Biochemist: The target is an organic solvent tolerance-like N-terminal domain-containing protein from a Pseudobdellovibrionaceae bacterium: MIKIISAISTLVFATSAFAGNRAIELSVDLSLNGKHIMSPTILMKDGEKTTVTSGHGADRTYMEVIATEKTLNNKKAVHMNFVVGTFTASGRKTVLASSTLITRDNNRGEIQTTEKDGETVVISAKPTMK

The starting nanobody, numbered sequentially rather than by an antibody scheme, is: QVQLVESGGGLVQTGDSLRLSCAASGRTFSLRLMGWFRQAPGKERELVAAITRNGRTRYYADFAKGRFTISRDNAKNMLYLRMSSLKPEDTAVYYCAAARREIIYEIDDLFQYWGQGTQVTVSS

Folding the sequences together gives this model.
């Protein structure tokens, strides 16, 4: 049984399960329009998509993450794709931002995206290869 | 075919602000991601901040968050870094860099164009 906890230091396992031997831990902070939304710690398999959801009903925010180990010039790096969005009243997903970041292992960085007409999405992420 | 020239470095005191500028010339419309790197003596060069061509997506290293602001003016072919609340540990040579791709990458090998660097020294 996997629990999803929307607290600041939440460990989340993807239910699609690990298929390989290597894992990536992501420490992520997400803010929308200046408001903190979630701070999950995600343990995920290299290359698998993990989704974390925070909030209730029509006010839910989701974040999809794919993280992949890379070796660039003999240095370890993590390629991270983020998709952040919300839900309409009917429950349909709406994408607010899609961002790609490549960082070195254990380096925290912050991506700030201002979408046309108002949505500001701030993602802070630190990958740790396990 | 692209040249990047930094300016605005110098000696400042702890707590001061400083604005770095980078003038791009040549085939500048092909520049996508632009950023600032820094290198202190004895340390690896590290990404400080990066910004996409349309200016809507910006990256900051953890040490820069809340203190540094990256911006660009495509009409003038300028990139800027405003640094505030400067600390002695910000002492470094600061480099302007540019890439033909829009992926934010912290790894300096993925940037194709580089300036010569400008020294920033922050005294106690």
């Amino acid at each position: 049984m996997i629990k999803i906890i929307s607290a600041i230091s939440t460990l989340v396992f993807a239910t699609s399960a690990f298929a390989g031997n290597r894992a990536i831990e992501l420490s992520v902070d997400l803010s929308l329009n200046g408001k903190h939304i979630m701070s999950p710690t995600i343990l995920m398999k290299d290359g698998e998509k993990t989704t974390v959801t925070s909030g209730h009903g029509a006010d839910r925010t989701y974040m999809e993450v794919i993280a992949t180990e890379k070796t660039l010039n003999n240095k370890k790096a993590v390629h991270m794709n983020f998709v952040v969005g919300t839900f309409t009243a009917s429950g349909r997903k709406t994408v607010l931002a899609s961002s790609t970041l490549i960082t070195r292992d254990n380096n925290r960085g912050e991506i700030q995206t201002t979408e046309k007409d108002g949505e500001t999405v701030v993602i802070s992420a630190k990958p740790t290869m396990k | 075919q692209v040249q990047l020239v930094e300016s605005g470095g110098g000696l400042v005191q702890t707590g001061d602000s400083l604005r770095l500028s980078c003038a791009a010339s040549g085939r500048t419309f092909s520049l996508r991601l632009m950023g600032w790197f820094r290198q202190a003596p004895g340390k690896e060069r590290e990404l400080v901040a990066a910004i996409t061509r349309n200016g809507r997506t910006r990256y900051y290293a953890d040490f820069a968050k809340g203190r540094f602001t990256i911006s660009r003016d495509n009409a003038k072919n300028m990139l800027y870094l405003r640094m505030s609340s400067l600390k002695p540990e910000d002492t470094a040579v600061y480099y302007c860099a540019a890439a033909r791709r829009e992926i934010i990458y912290e790894i300096d090998d993925l940037f194709q164009y580089w300036g010569q660097g400008t020294q920033v020294t922050v005294s106690s």

How does it sit?

Structural biologist: Every structure here is modelled, and every verdict on binding is a prediction from those models. CDR2 and the adjoining framework pair backbone to backbone with the target strand around Glu110 to Thr114. CDR3 pairs with the target's Ile102 and reaches across to its Leu72 and Asn73.

Biochemist: Take E106D in CDR3. Glu106 hydrogen-bonds to the target's Asn107 and the backbones of Ile102 and Arg104, and rests against Thr103. Does this variant at least match the start?

Structural biologist: It is predicted to surpass it by far, and becomes the parent. Asp106 keeps those hydrogen bonds and gives up only some packing against the target's Asn107. The shorter side chain probably holds the same network with less flexibility.

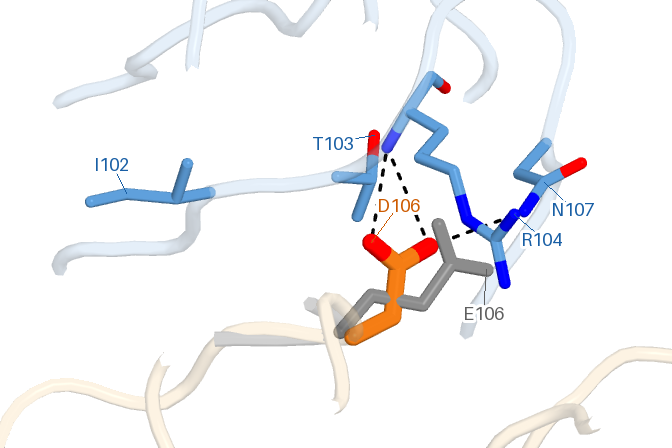
E106D beside target Ile102, Thr103, Arg104 and Asn107, with the old side chain gray, the new orange and target residues blue. Here and below, any dashes link polar atoms that lie close in one sampled model; the text counts only contacts that most of the models share.

Biochemist: CDR3's Leu110 only grazes the target's Leu72. True or false: L110Y boosts affinity.

Structural biologist: False; predicted affinity stays about level, so the parent stands. Tyrosine makes the same glancing contact, which suggests a peripheral position.

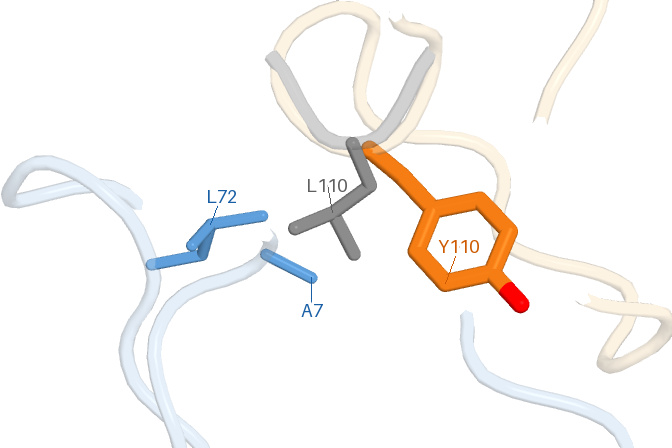
L110Y near target Ala7 and Leu72, with the old binder overlaid on the new pose.

Biochemist: Thr57 in CDR2 lies against the target's Ile111 and hydrogen-bonds to its Thr113. Does binding rise after T57F?

Structural biologist: No, predicted binding falls sharply, with no reliable placement of the nanobody. Phenylalanine lacks the hydroxyl and may be too large beside the paired strands.

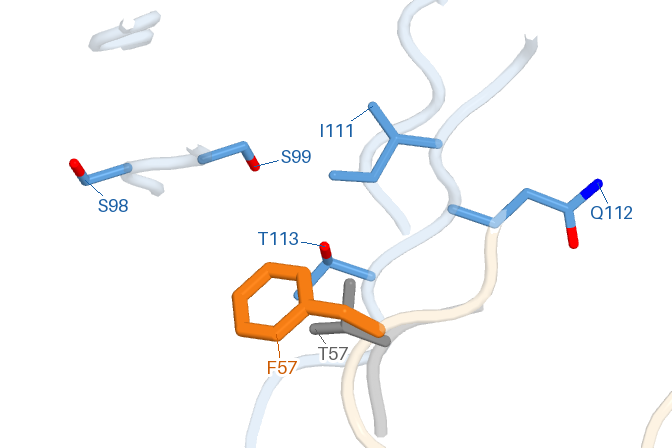
T57F overlaid on the earlier pose, near target Ile111, Gln112 and Thr113.

Biochemist: CDR2's Tyr59 covers the target's Leu101 and Gly109, while our Leu110 skims its Leu72. Do Y59E and L110F make a better or worse binder?

Structural biologist: A much worse one, by prediction, and its pose is uncertain. I suspect the charge placed on a nonpolar patch, since our position 110 tolerates tyrosine, but this pair cannot separate the effects.

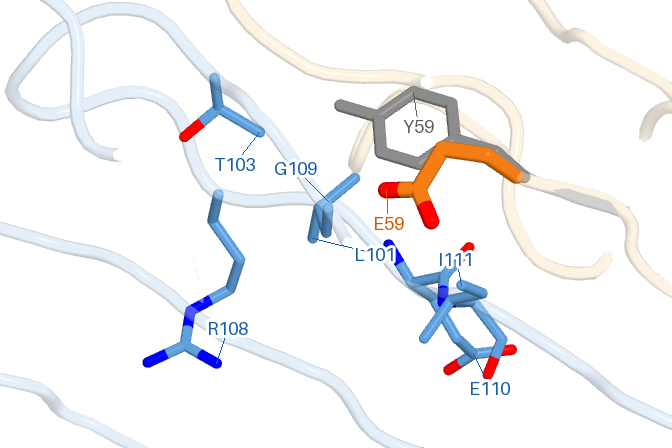
Y59E overlaid on the earlier pose, near target Leu101, Gly109 and Ile111.

Biochemist: Our Arg58 pairs its backbone with the target's Gln112, next to where Tyr59 covers target Leu101 and Gly109. How does R58N with Y59L look?

Structural biologist: Poor; predicted binding deteriorates greatly, and no dependable complex emerges. Leucine may be a weak substitute for a flat ring, or asparagine may disturb the strand pairing.

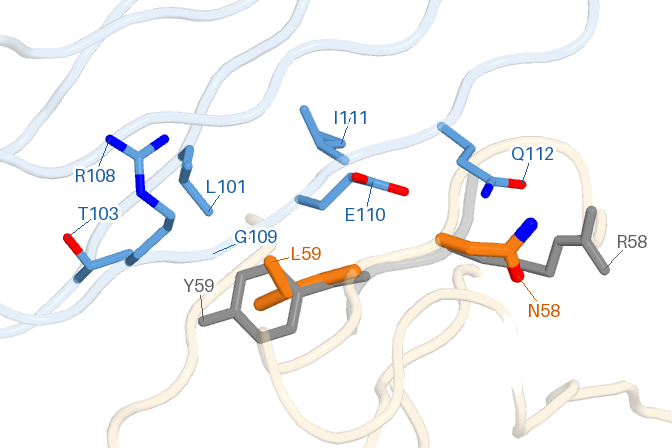
R58N and Y59L with target Leu101, Gly109 and Gln112.

Biochemist: Now I104V, I107D and L110Y in CDR3. Ile104 touches the target's Leu101 and Ile111 and backbone-bonds to Ile102. Our Ile107 meets target Leu72 and Arg104, and our Leu110 brushes that Leu72. Does this variant clear the parent's bar?

Structural biologist: Yes, it is predicted to surpass it, and all three replacements carry forward. Val104 keeps the isoleucine's contacts and Tyr110 stays marginal. Asp107 still touches the target's Leu72 and adds a salt bridge to its Lys75. Our Tyr105 also gains target Leu72 and Ala77, and our Asp109 gains Leu72. Charge pairing and a snugger loop plausibly help, though no replacement can take sole credit.

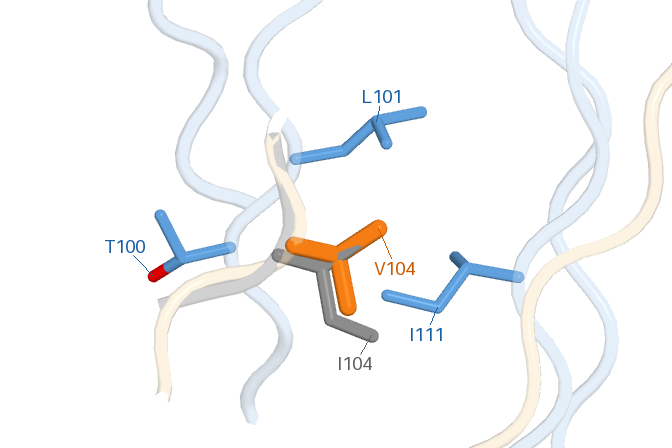
I104V beside target Thr100, Leu101 and Ile111.

Biochemist: Consider Y59F, Y105K and D107F. Tyr59 covers target Leu101 and Gly109, Tyr105 spans target Leu72, Ala77 and Ile102, and Asp107 meets target Leu72 and Lys75. True or false: affinity goes up.

Structural biologist: False; predicted affinity drops steeply. Phe59 retains the tyrosine's contacts, but Lys105 keeps only the target's Ile102. Phe107 packs broadly, yet our Asp107 and Asp108 bridges to target Lys75 disappear, even as framework Glu44 picks one up. Trading an acid and a well-seated ring for new packing and a positive charge probably suits this basic patch badly.

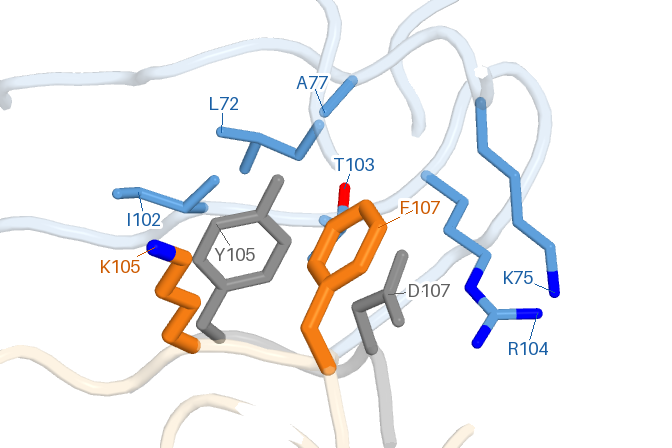
D107F and Y105K with target Leu72, Lys75, Ala77, Ile102 and Arg104.

Biochemist: Our Thr57 has its packing against target Ile111 and its hydrogen bond to Thr113. Does T57I raise binding?

Structural biologist: No, it is expected to fall a long way, and the pose becomes unreliable. Isoleucine branches like threonine, but like phenylalanine it is larger and has no hydroxyl. The site seems to want something small and polar.

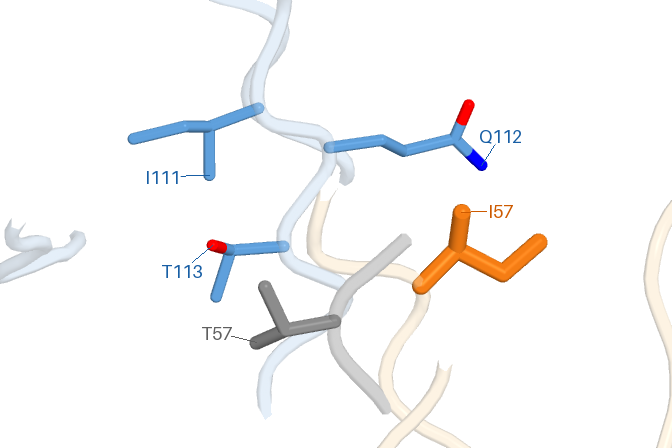
T57I with target Ile111, Gln112 and Thr113.

Biochemist: And D107F alone, replacing the aspartate that touches target Leu72 and pairs with Lys75? Better or worse?

Structural biologist: Far worse, the prediction says. The ring contacts the target's Leu72, Lys75, Ala77 and Arg104, but the salt bridge goes and our Tyr105 loses target Ala77. The bulky ring probably displaces its neighbours, so touching more residues need not help.

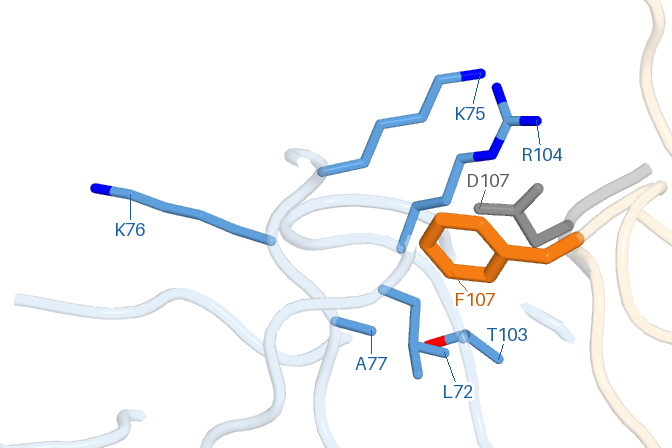
D107F among target Leu72, Lys75, Ala77 and Arg104.

Biochemist: Our Arg58 backbone-pairs with target Gln112, and Tyr105 covers target Leu72, Ala77 and Ile102. Our Asp109 touches target Leu72, hydrogen-bonds to Asn73 and bridges to Lys75. How do R58T, Y105D and D109E look?

Structural biologist: Poor, with a large predicted loss. Thr58 preserves the backbone bond, although our Tyr60 loses its packing on target Gln112. Asp105 touches only the target's Ile102, and Glu109 keeps only the hydrogen bond to its Asn73. Lost aromatic coverage and lost charge pairing could both contribute.

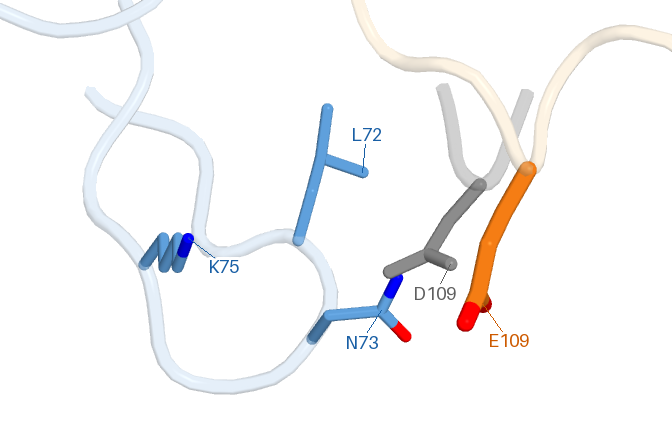
D109E with target Leu72, Asn73 and Lys75.

Biochemist: Our Val104 nestles against target Leu101 and Ile111 and backbone-bonds to Ile102. Is V104F at least as good as the parent?

Structural biologist: No, it is predicted to fall far short. The backbone bond survives, but the side-chain packing is gone, and a new salt bridge from our Asp106 to target Arg104 does not compensate. A space that accepts valine or isoleucine apparently cannot seat a ring.

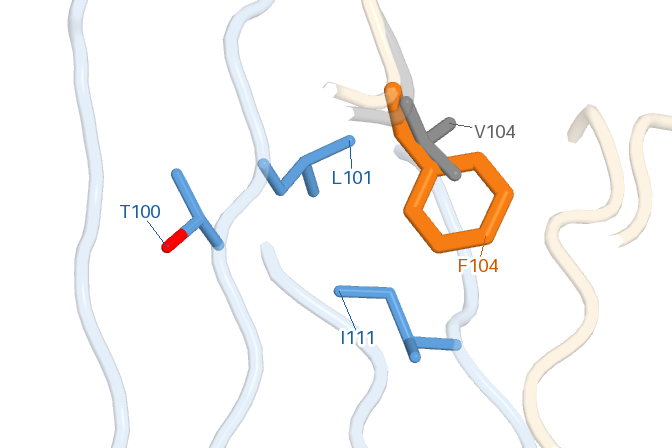
V104F with target Thr100, Leu101 and Ile111.

Biochemist: CDR2's Arg56 backbone-pairs with target Thr114 and lies along Lys116, while our Tyr110 grazes target Leu72. True or false: R56N with Y110V improves affinity.

Structural biologist: False; computed affinity plunges, leaving no trustworthy pose. Arginine's long side chain may support the end of the strand pairing, but the valine could also be responsible.

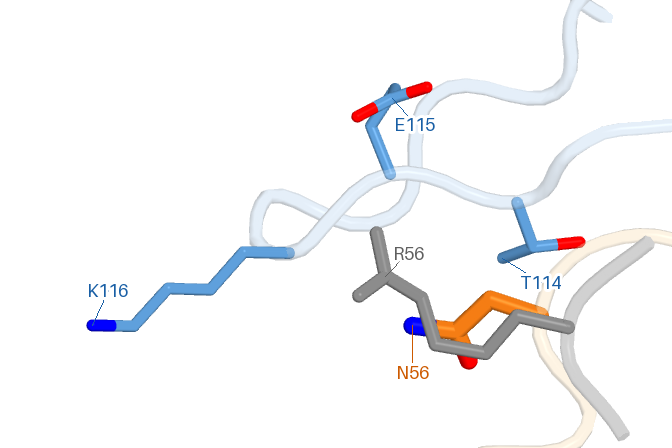
R56N with target Thr114, Glu115 and Lys116.

Biochemist: In CDR3, Asp108 bridges to target Lys75, and Phe111 has no stable contact with the target. Does binding rise after D108E and F111Y?

Structural biologist: Yes, predicted binding rises, and this becomes the parent. Neither Glu108 nor Tyr111 holds a lasting target contact, and our Val104 loses target Ile111. The contacts do not explain the gain.

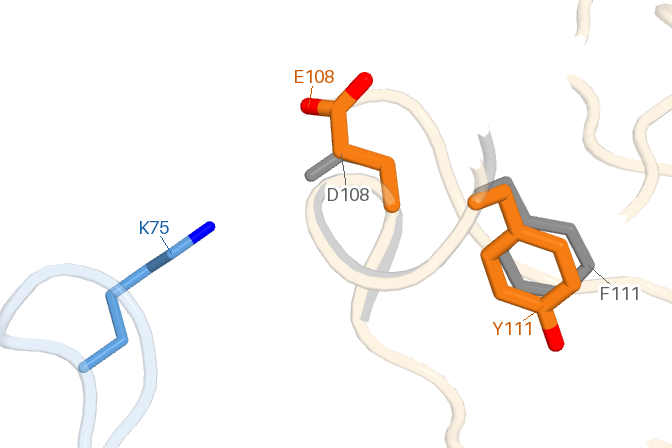
D108E and F111Y with target Lys75.

Biochemist: Does Y59E alone, removing the ring over target Leu101 and Gly109, give a better or worse binder?

Structural biologist: A much worse one in the prediction, without a credible pose. Here the glutamate by itself is enough, probably because it puts a charge where a ring covers nonpolar surface.

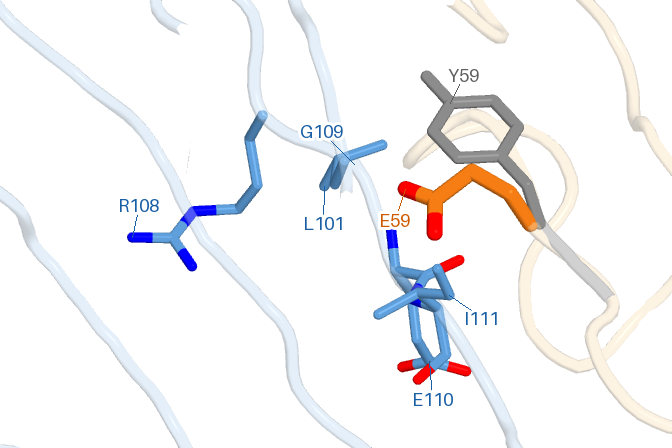
Y59E overlaid on the earlier pose, near target Leu101, Gly109 and Glu110.

Biochemist: Our Arg56 contacts target Thr114 and Lys116, and Asp106 touches target Thr103 and hydrogen-bonds to Ile102, Arg104 and Asn107. How does R56L with D106E look?

Structural biologist: Poor; modelled binding declines heavily and the placement is doubtful. This undoes the favorable shortening at our position 106. Since the starting design docks with that glutamate, losing Arg56 may add to the damage.

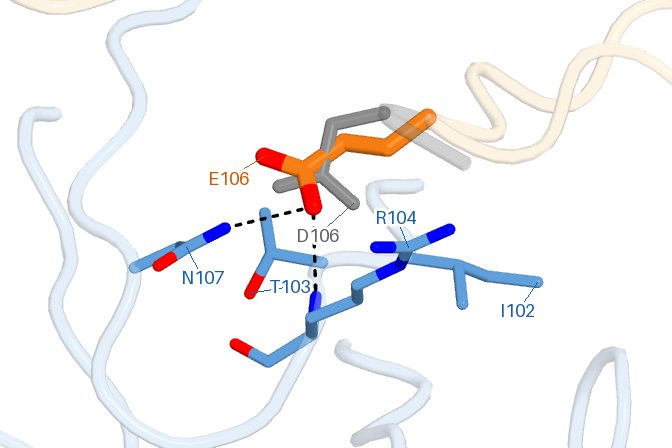
D106E with target Ile102, Thr103, Arg104 and Asn107.

Biochemist: Which design comes out best, and what does this target want?

Structural biologist: The one carrying I104V, E106D, I107D, D108E, L110Y and F111Y, with a confidently modelled interface and far better predicted binding than the start: QVQLVESGGGLVQTGDSLRLSCAASGRTFSLRLMGWFRQAPGKERELVAAITRNGRTRYYADFAKGRFTISRDNAKNMLYLRMSSLKPEDTAVYYCAAARREIVYDDEDYYQYWGQGTQVTVSS

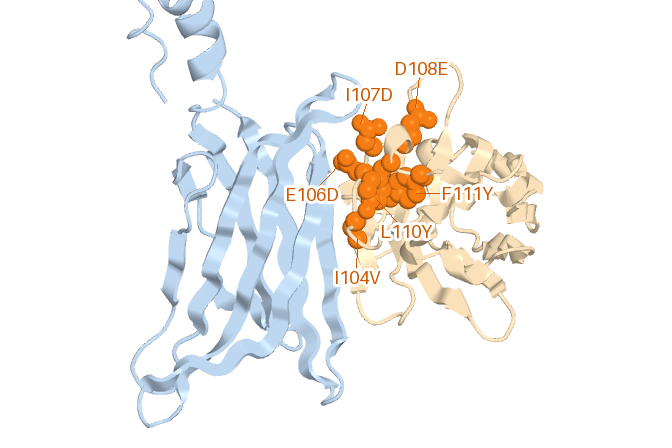
The final complex, with the target pale blue, the binder pale orange and side chains that differ from the start as orange spheres.

Structural biologist: The predictions favor keeping backbone pairing through the binder's Arg56, Arg58 and Tyr60, with small, polar Thr57 and a ring at 59 over target Leu101 and Gly109. In CDR3 they favor a compact aliphatic residue at 104, tyrosine at 105 across target Leu72, Ala77 and Ile102, and a short acid at 106 for the hydrogen-bond network. Aspartates at binder positions 107 and 109 suit the target's Lys75, though the evidence for 109, like that for 56, 58 and 105, comes from combined replacements. They disfavor larger hydrophobic side chains at binder position 57, glutamate at 59, and phenylalanine at 104 or 107.